The starting design is an 86-residue minibinder that lays its second and third helices against a bacterial two-component transcriptional regulator of the winged helix family.

Starting binder: MEEFEEEFEELIDQFKDYLDPDDPLLLQILRYFLRRLEEIVADGDDGKDSEKRFKELYRELEEVFEELLAENGGSRRRRRRRRRRR

Target: MARILIVDDEQRMLQLMKLYLTPYGHTCHLVDSAEKAIEIVKTVPIDIALLDVMMPEMDGWTLCENIRRIADFPIIMVTARNQMEDVVRGRTVGADDYVAKPIHEGELLGRIELLIGREKREQYTFHGLHYDAKGYDCSFDEQKILLTKTEFQLLGKLLASVNRILSREQLVRSLWSDDQSIEPRTIDSHMRHLREKLRRSGFPIDEYLETVRGVGYRLLEQTKDS

Predicted structure:
């Protein structure tokens, strides 16, 4: 069961997506504006959001950026068309996936389940890097990598959010449970140390971990030139 | 089977004058409900389980129509305070 935020200024679309998702045990929060969407994100626990791109006053891309400043749950963009420009822009603003209209029930459900399932994993394997959240263990090529608690949590967050940009503000909030936004540069120092430790292990971290200038960090499933 | 289909058609007819028949989103909504109805019929369960599932589906469709009509009419009283709640 997931708590799903659905944002679309068209009521018929809100109802259609609710019909598709509610029978599978999901709770839907339907809003028809970007302003209401931000209010929900601040006050209600949300596991995933579906954002329509074309809305009056604030488009869905801008809304995605604004949500990413305060939350790190997966976001699927709902677009009128599946074009390469939308894919590139979605990755830039921190969206995790996109779906083109007309919305199909099976496709929507499958994309939601994939993203939610990734967020709940306790173990990750990433190009030979092995991570066990319960065991507090990280290795590459069967060699253990000794990480600080913060470095371990940062790596876990990146692995849970592959291809998704994580802002410094998101990382601060998720790692310390309390909002400590006064220390965003602390994240940069921990990230630098994490990179160095992974580099020393032989894992090619610089091929996969991207610093998105002015926004945050992203772990890419494929190298930057793919 | 035919009884359920007739009840759905009657519900659709109640709202037909208020809904655009060429609206592709409305058509997707209607196809969803028709597919769910076909699933209830095809399962071939005992009549009690099928009737319960049908009544829930019927109520869902009714609620969707009322929500859509509220958007069209603005301040329309869409909450049917039906005294038939029994």
């Amino acid at each position: 069961m997931a708590r799903i935020l659905i944002v679309d200024d068209e009521q018929r679309m809100l109802q259609l997506m609710k019909l598709y998702l509610t029978p599978y045990g999901h709770t839907c929060h339907l809003v028809d504006s970007a302003e209401k969407a931000i209010e929900i994100v601040k006050t209600v626990p949300i596991d995933i959001a579906l954002l329509d791109v074309m809305m009056p006053e604030m488009d869905g891309w801008t809304l995605c950026e604004n949500i990413r400043r305060i939350a790190d749950f997966p976001i699927i963009m709902v677009t009128a068309r599946n074009q390469m420009e939308d894919v590139v822009r979605g990755r830039t603003v921190g969206a995790d996936d996109y779906v083109a209209k007309p919305i199909h029930e099976g496709e929507l459900l499958g994309r939601i389940e994939l993203l939610i399932g990734r967020e709940k994993r306790e173990q990750y394997t990433f190009h030979g890097l092995h991570y066990d959240a319960k065991g507090y263990d990280c290795s590459f090529d069967e060699q253990k990598i000794l990480l600080t608690k913060t470095e371990f949590q940062l790596l876990g967050k990146l692995l849970a959010s592959v291809n998704r940009i994580l802002s410094r503000e998101q990382l601060v909030r998720s790692l310390w449970s309390d909002d400590q936004s006064i220390e965003p540069r602390t994240i940069d120092s921990h990230m630098r140390h994490l990179r160095e430790k992974l580099r020393r292990s032989g894992f090619p971290i610089d091929e996969y971990l991207e610093t998105v200038r002015g926004v945050g960090y992203r772990l890419l499933e494929q190298t930057k030139d793919s | 089977m035919e009884e359920f289909e007739e009840e759905f058609e009657e519900l659709i007819d109640q709202f037909k004058d208020y809904l655009d028949p060429d609206d592709p989103l409305l058509l997707q909504i209607l196809r969803y409900f028709l597919r769910r109805l076909e699933e209830i019929v095809a399962d071939g369960d005992d009549g009690k389980d099928s009737e319960k599932r049908f009544k829930e589906l019927y109520r869902e469709l009714e609620e969707v129509f009322e929500e859509l009509l509220a958007e069209n009419g603005g301040s329309r009283r869409r909450r049917r305070r039906r005294r038939r709640r029994r």

The binder's Leu25, Ile29, Tyr32 and Phe33 cover a largely hydrophobic strip that includes the target's Met13, Leu16, Leu19 and Tyr20. Salt bridges flank it, joining binder Asp23 to target Arg12 and binder Arg35 to target Glu105. All structures and binding effects here are computed predictions, not measurements. Each step edits the baseline, the best binder so far.

Problem: P24Q and E38D change helix 2 residues with no steady target contact, while V64T changes a helix 3 valine resting on target Gln15 and Leu19. Would a colleague be right to expect poorer binding?

Solution: No, predicted binding is comparable, and the baseline stays. Thr64 keeps target Gln15 but loses Leu19, while binder Leu26 picks up target Arg12. These small shifts may offset each other.

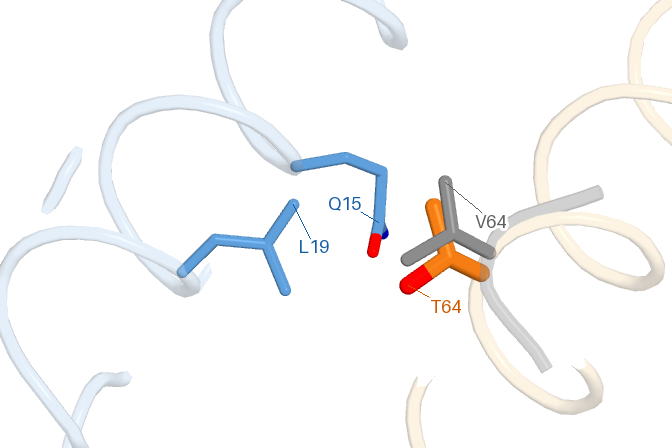
V64T beside target Gln15 and Leu19, with the old side chain gray, the new one orange and target residues blue. Here and below, any dashes link polar atoms that lie close in one sampled model; the text counts only contacts that most of the models share.

Problem: Binder Gln28 touches target Leu16 and hydrogen-bonds to the Ile103 backbone, and binder Glu71 touches target Gln11. Would Q28Y and E71H, together with V64T, help or hurt?

Solution: They are predicted to hurt badly, leaving no reliable pose. V64T was tolerated earlier, so suspicion falls on the others. A bulky tyrosine may be unable to reproduce glutamine's backbone hydrogen bond.

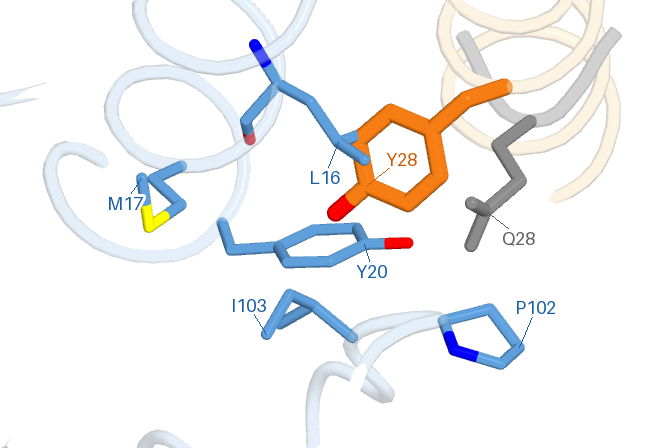
Q28Y overlaid on the baseline pose, near target Leu16, Tyr20 and Ile103.

Problem: D23E lengthens the loop residue paired with target Arg12. L25W replaces a leucine against target Glu10, Arg12 and Met13, and I29S an isoleucine against target Arg12, Leu16 and Leu19. Do they weaken the interaction?

Solution: Yes, the prediction is far worse, with no dependable placement. Tryptophan may crowd its site while serine strips away hydrophobic cover.

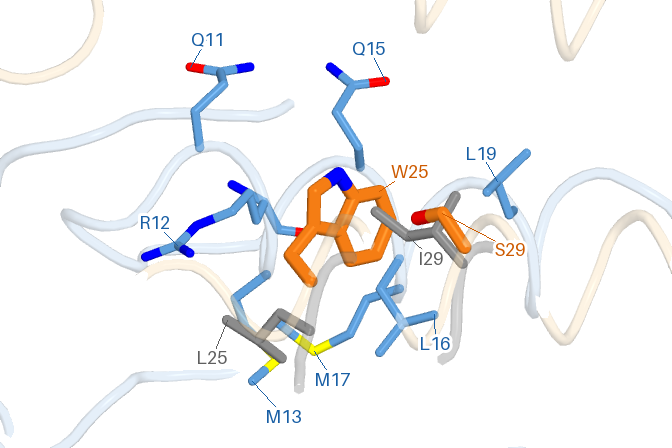
L25W and I29S overlaid on the baseline pose, near target Arg12, Met13 and Leu16.

Problem: D23K, L68K and E71Q alter the binder around target Gln11 and Arg12, both of which binder Leu68 touches. Is it true that this variant should bind more poorly?

Solution: Yes, far more poorly by prediction, and its position is uncertain. The new lysines put positive charge near an arginine while removing its acidic partner, so repulsion is plausible.

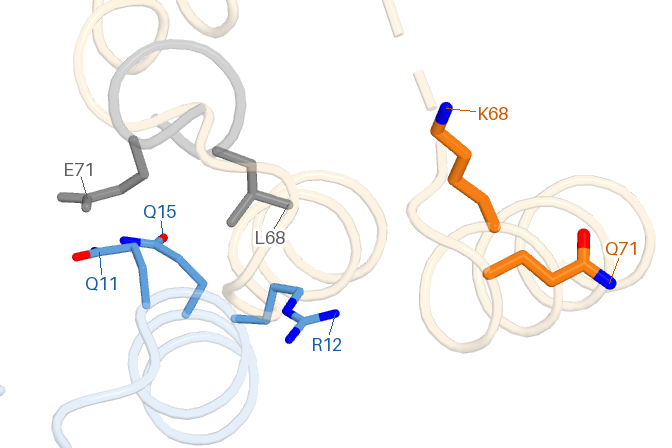
L68K and E71Q overlaid on the baseline pose, near target Gln11, Arg12 and Gln15.

Problem: Would D23N, L68F and E71D, at those same positions around target Gln11 and Arg12, help or hurt?

Solution: They hurt predicted binding severely, and no convincing complex forms. Asparagine cannot keep the salt bridge, phenylalanine adds bulk and aspartate shortens the reach toward target Gln11. Any of these could contribute.

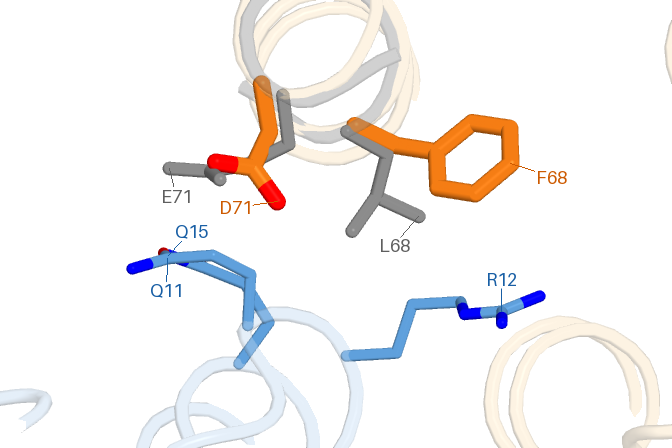
L68F and E71D beside target Gln11, Arg12 and Gln15.

Problem: R35A removes the arginine paired with target Glu105, and R36D replaces one that only grazes target Pro23. Does the pair weaken the interaction?

Solution: Yes, sharply in the model, which cannot place the binder with confidence. Losing the salt bridge and adding an acid nearby probably makes this end of helix 2 a poor match for the target's glutamate.

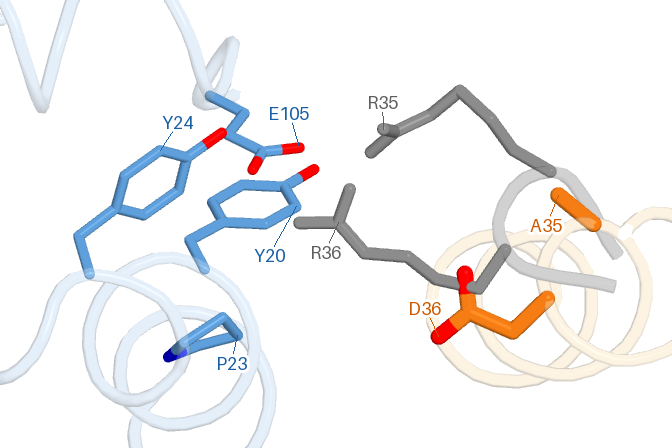
R35A and R36D beside target Tyr20, Pro23 and Glu105.

Problem: L25K changes the leucine over target Met13, and R35L the partner of target Glu105. A colleague expects poorer binding; do the predictions agree?

Solution: They do, by a wide margin, and no pose is trustworthy. The edits put a charge at a packing site near target Arg12 and a hydrocarbon at a salt bridge, both likely mismatches.

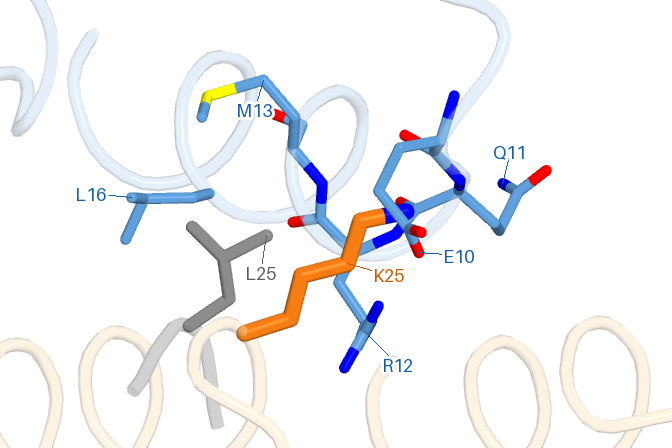
L25K overlaid on the baseline pose, near target Glu10, Arg12 and Met13.

Problem: L25F and I29V reshape residues on the hydrophobic strip, while E67L replaces a helix 3 glutamate lying against target Gln11 and Gln15. Help or hurt?

Solution: Hurt, with a large predicted loss and no settled binding mode. Positions 25 and 29 both remain hydrophobic, so shape may matter too, although E67L could share the blame.

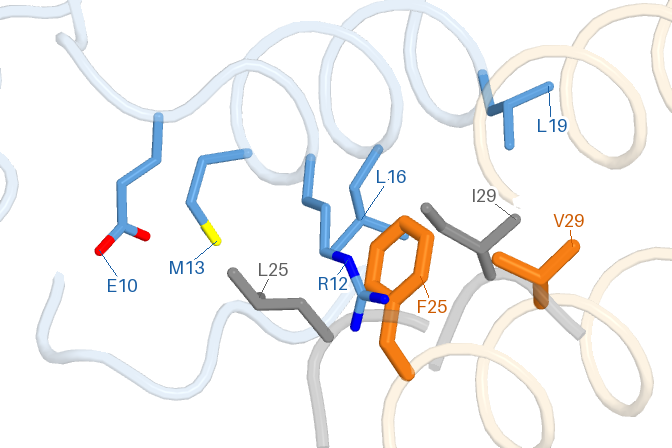
L25F and I29V beside target Arg12, Met13, Leu16 and Leu19.

Problem: L25Q makes the contact with target Met13 polar, and R36K keeps a positive charge near target Pro23. Do they weaken the interaction?

Solution: Yes, the computed result is much worse, and the pose is unreliable. Since R36K is a conservative edit at the rim, losing leucine's nonpolar packing seems the likelier cause.

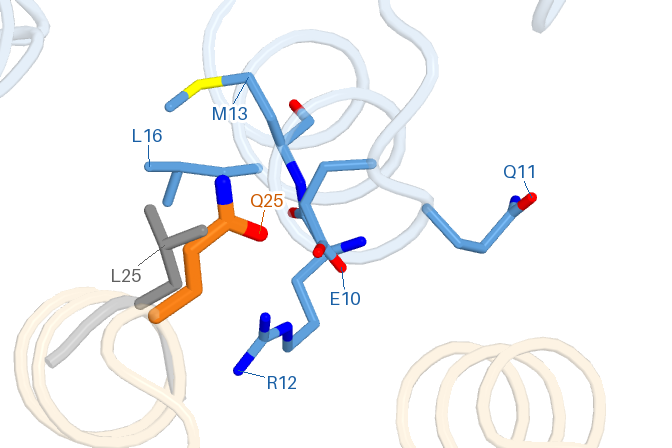
L25Q overlaid on the baseline pose, near target Glu10, Arg12 and Met13.

Problem: L25I and I29Q revisit the hydrophobic strip, and E67A trims the side chain against target Gln11 and Gln15. Is it fair to expect poorer binding?

Solution: Yes, predicted binding falls steeply, with no clear docking position. Glutamine may be costly to bury against target Leu16, though isoleucine's different branching and alanine's short reach could also matter.

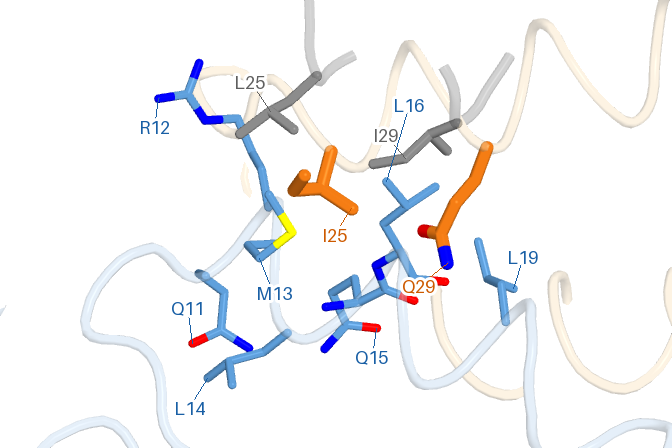
L25I and I29Q overlaid on the baseline pose, near target Arg12, Met13 and Leu16.

Problem: Would V64T, E67I and E71H, along the face of helix 3 that meets target Gln11, Gln15 and Leu19, help or hurt?

Solution: They help predicted binding, and all three enter the baseline. Thr64 touches target Gln15, His71 target Gln11, and Ile67 both. Isoleucine may pack against the glutamines' carbon stems better than glutamate does, but no edit is isolated. V64T and E71H also appeared in the second step, which makes Q28Y the leading suspect there.

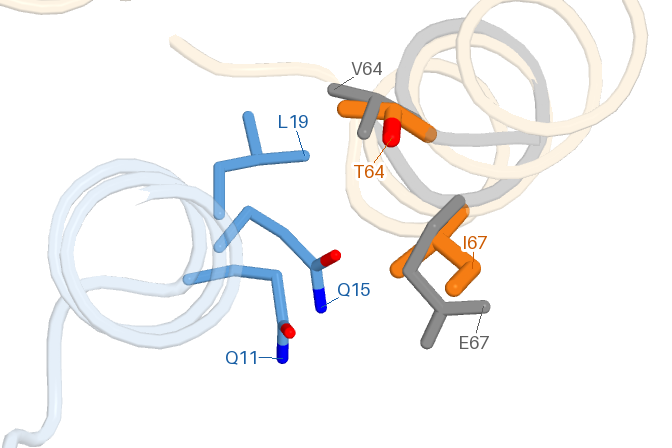
E67I and V64T beside target Gln11, Gln15 and Leu19.

Problem: On helix 3, E60K replaces a glutamate that now lies against target Leu19, while E51D and A70T change residues without steady target contacts. Do they weaken the interaction?

Solution: Yes, greatly by prediction, leaving the pose in doubt. Reversing the charge near target Lys18 could be unfavorable, and aspartate and threonine may also destabilize the helix.

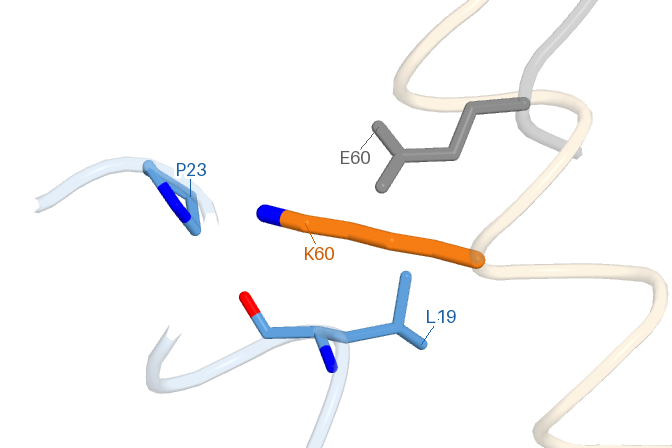
E60K overlaid on the baseline pose, near target Leu19 and Pro23.

Problem: L26M changes a helix 2 contact with target Arg12, F33V shrinks the ring against target Leu19, and R76E lies outside the interface. Would a colleague be right to expect poorer binding?

Solution: Yes, predicted binding is worse. Met26 still touches target Arg12 and Glu76 stays out of contact, but Val33 no longer reaches target Leu19. That lost packing is the simplest explanation.

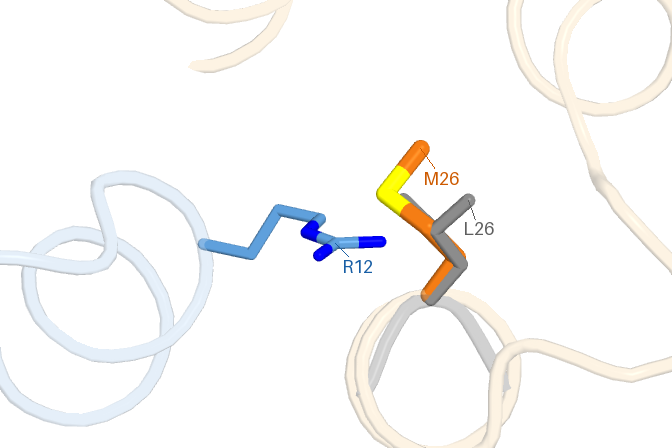
L26M beside target Arg12.

Problem: L26D puts an acid in place of the leucine against target Arg12, and K52A trims a helix 3 lysine with no steady target contact. Would they help or hurt?

Solution: They help in the model, and both are carried forward. Asp26 forms a salt bridge with target Arg12, probably the main benefit, as Ala52 makes no lasting contact. Elsewhere, binder Glu63 pairs with target Lys18 and Thr64 hydrogen-bonds to target Gln15. Binder Ile67 gains packing against that arginine, while Asp23 and Leu68 lose their packing contacts.

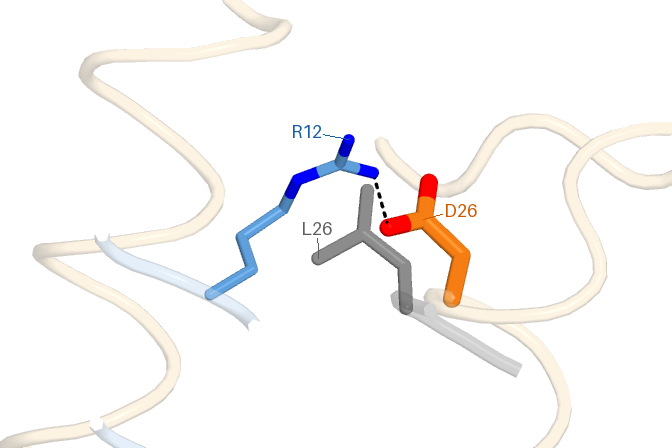
L26D beside target Arg12.

Problem: D26R reverses the charge facing target Arg12, and I29V shortens a contact with target Arg12 and Leu16. Y32S removes a tyrosine that covers target Leu19 and Tyr20 and hydrogen-bonds to the Leu19 backbone. Do they weaken the interaction?

Solution: Yes, the predicted loss is large, and no credible pose remains. Repulsion between arginines and reduced packing are both plausible causes.

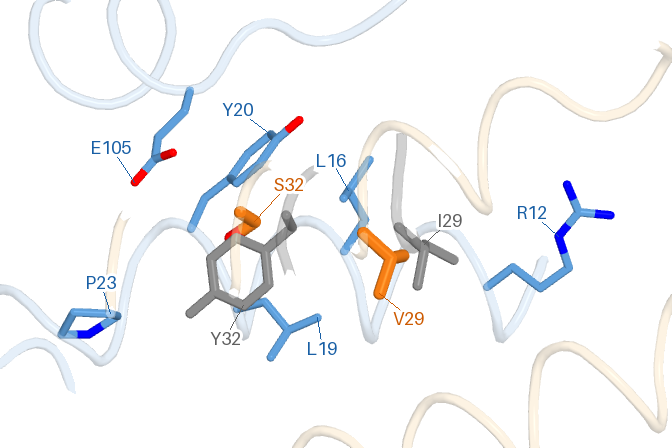
Y32S and I29V beside target Arg12, Leu16, Leu19 and Tyr20.

Problem: Y32D replaces the same tyrosine, R36Y the arginine skimming target Pro23, and E63Y the glutamate contacting target Gln15 and Lys18. Is it true that binding should suffer?

Solution: Yes, heavily in the prediction, with the binder's placement unresolved. Aspartate probably suits the hydrophobic strip poorly, and tyrosine at 63 cannot keep the salt bridge.

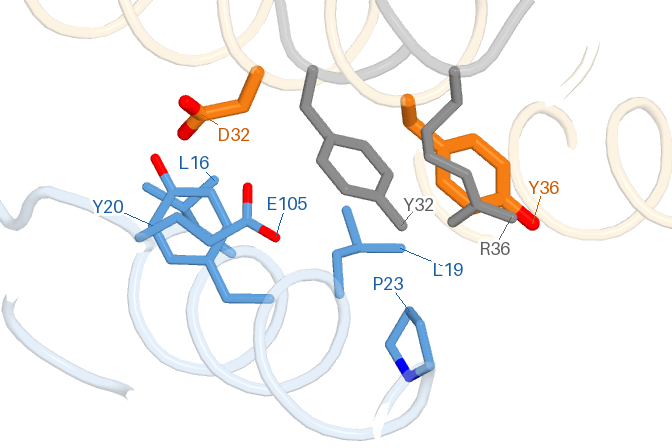
Y32D and R36Y overlaid on the baseline pose, near target Leu19, Tyr20 and Pro23.

Problem: Would Y32K, R36N and E63F, replacing those same contacts around target Leu19, Pro23 and Lys18, help or hurt?

Solution: They hurt predicted binding greatly. Lys32 touches target Leu19 and Tyr20 and even pairs with Glu105, but lacks tyrosine's backbone hydrogen bond. Asn36 only brushes the target. Phe63 keeps target Gln15, while binder Glu60 leaves target Leu19 for Gln15 and Lys18. The new salt bridges apparently cannot make up for what is lost.

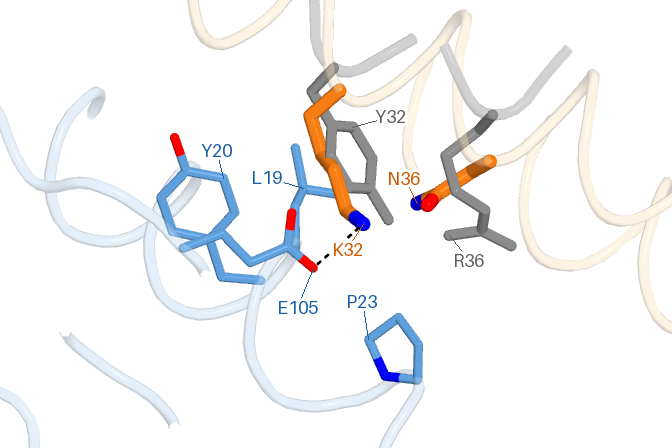
Y32K and R36N beside target Leu19, Tyr20, Pro23 and Glu105.

Problem: Y18V changes a helix 1 residue outside the interface, I29L reshapes the contact with target Arg12 and Leu16, and L68V shortens a leucine that now just grazes target Arg12. Do they weaken the interaction?

Solution: No, the predicted interaction tightens, and all three are kept. Leu29 retains the same partners, Val68 settles against target Arg12, and Val18 makes no steady target contact. A subtly better fit is plausible, but the contacts do not reveal which edit matters.

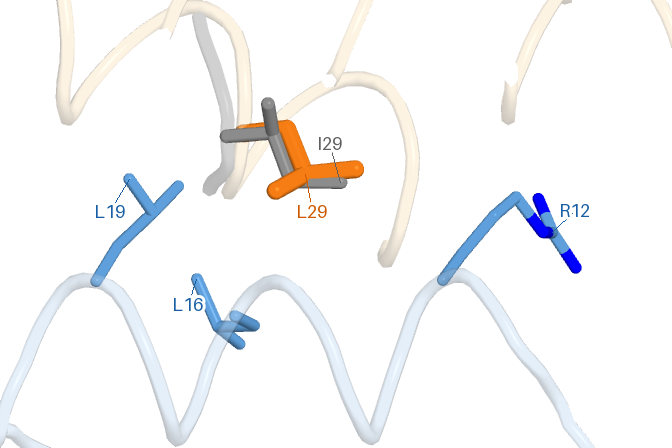
I29L beside target Arg12, Leu16 and Leu19.

The best design carries Y18V, L26D, I29L, K52A, V64T, E67I, L68V and E71H. It is predicted to bind far better than the start, with a confidently modelled interface.

Final binder: MEEFEEEFEELIDQFKDVLDPDDPLDLQLLRYFLRRLEEIVADGDDGKDSEARFKELYRELEETFEIVLAHNGGSRRRRRRRRRRR

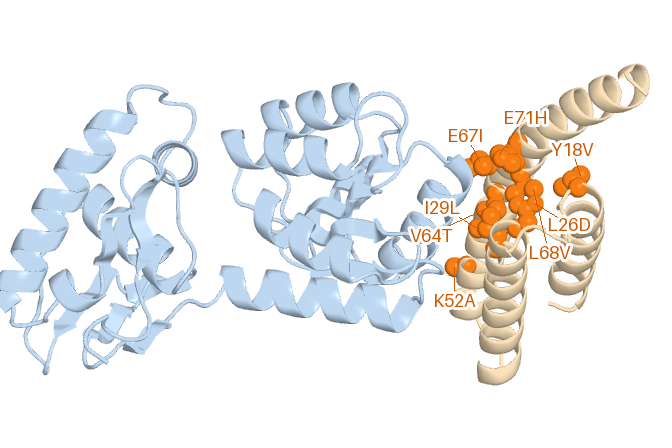
The final complex, with the target pale blue, the binder pale orange and side chains that differ from the start as orange spheres.

The predictions favor a binder whose helix 2 covers the target's hydrophobic strip with leucines at 25 and 29 and aromatic rings at 32 and 33. Binder Gln28 and Tyr32 add hydrogen bonds to the target backbone. Around that core, they favor complementary charges: Asp23 and Asp26 for target Arg12, Arg35 for target Glu105, and Glu63 for target Lys18. On helix 3, Glu60 rests against target Leu19, compact Thr64, Ile67 and Val68 fit along target Gln11, Arg12 and Gln15, and His71 hydrogen-bonds to target Arg12.

Because the edits came in groups, the warnings are inferences. The predictions argue against positive charge near target Arg12 or Lys18, polar or oversized residues at binder position 25, small or polar ones at 29, a bulky ring at 28, and giving up the rings at 32 and 33 or the flanking salt bridges.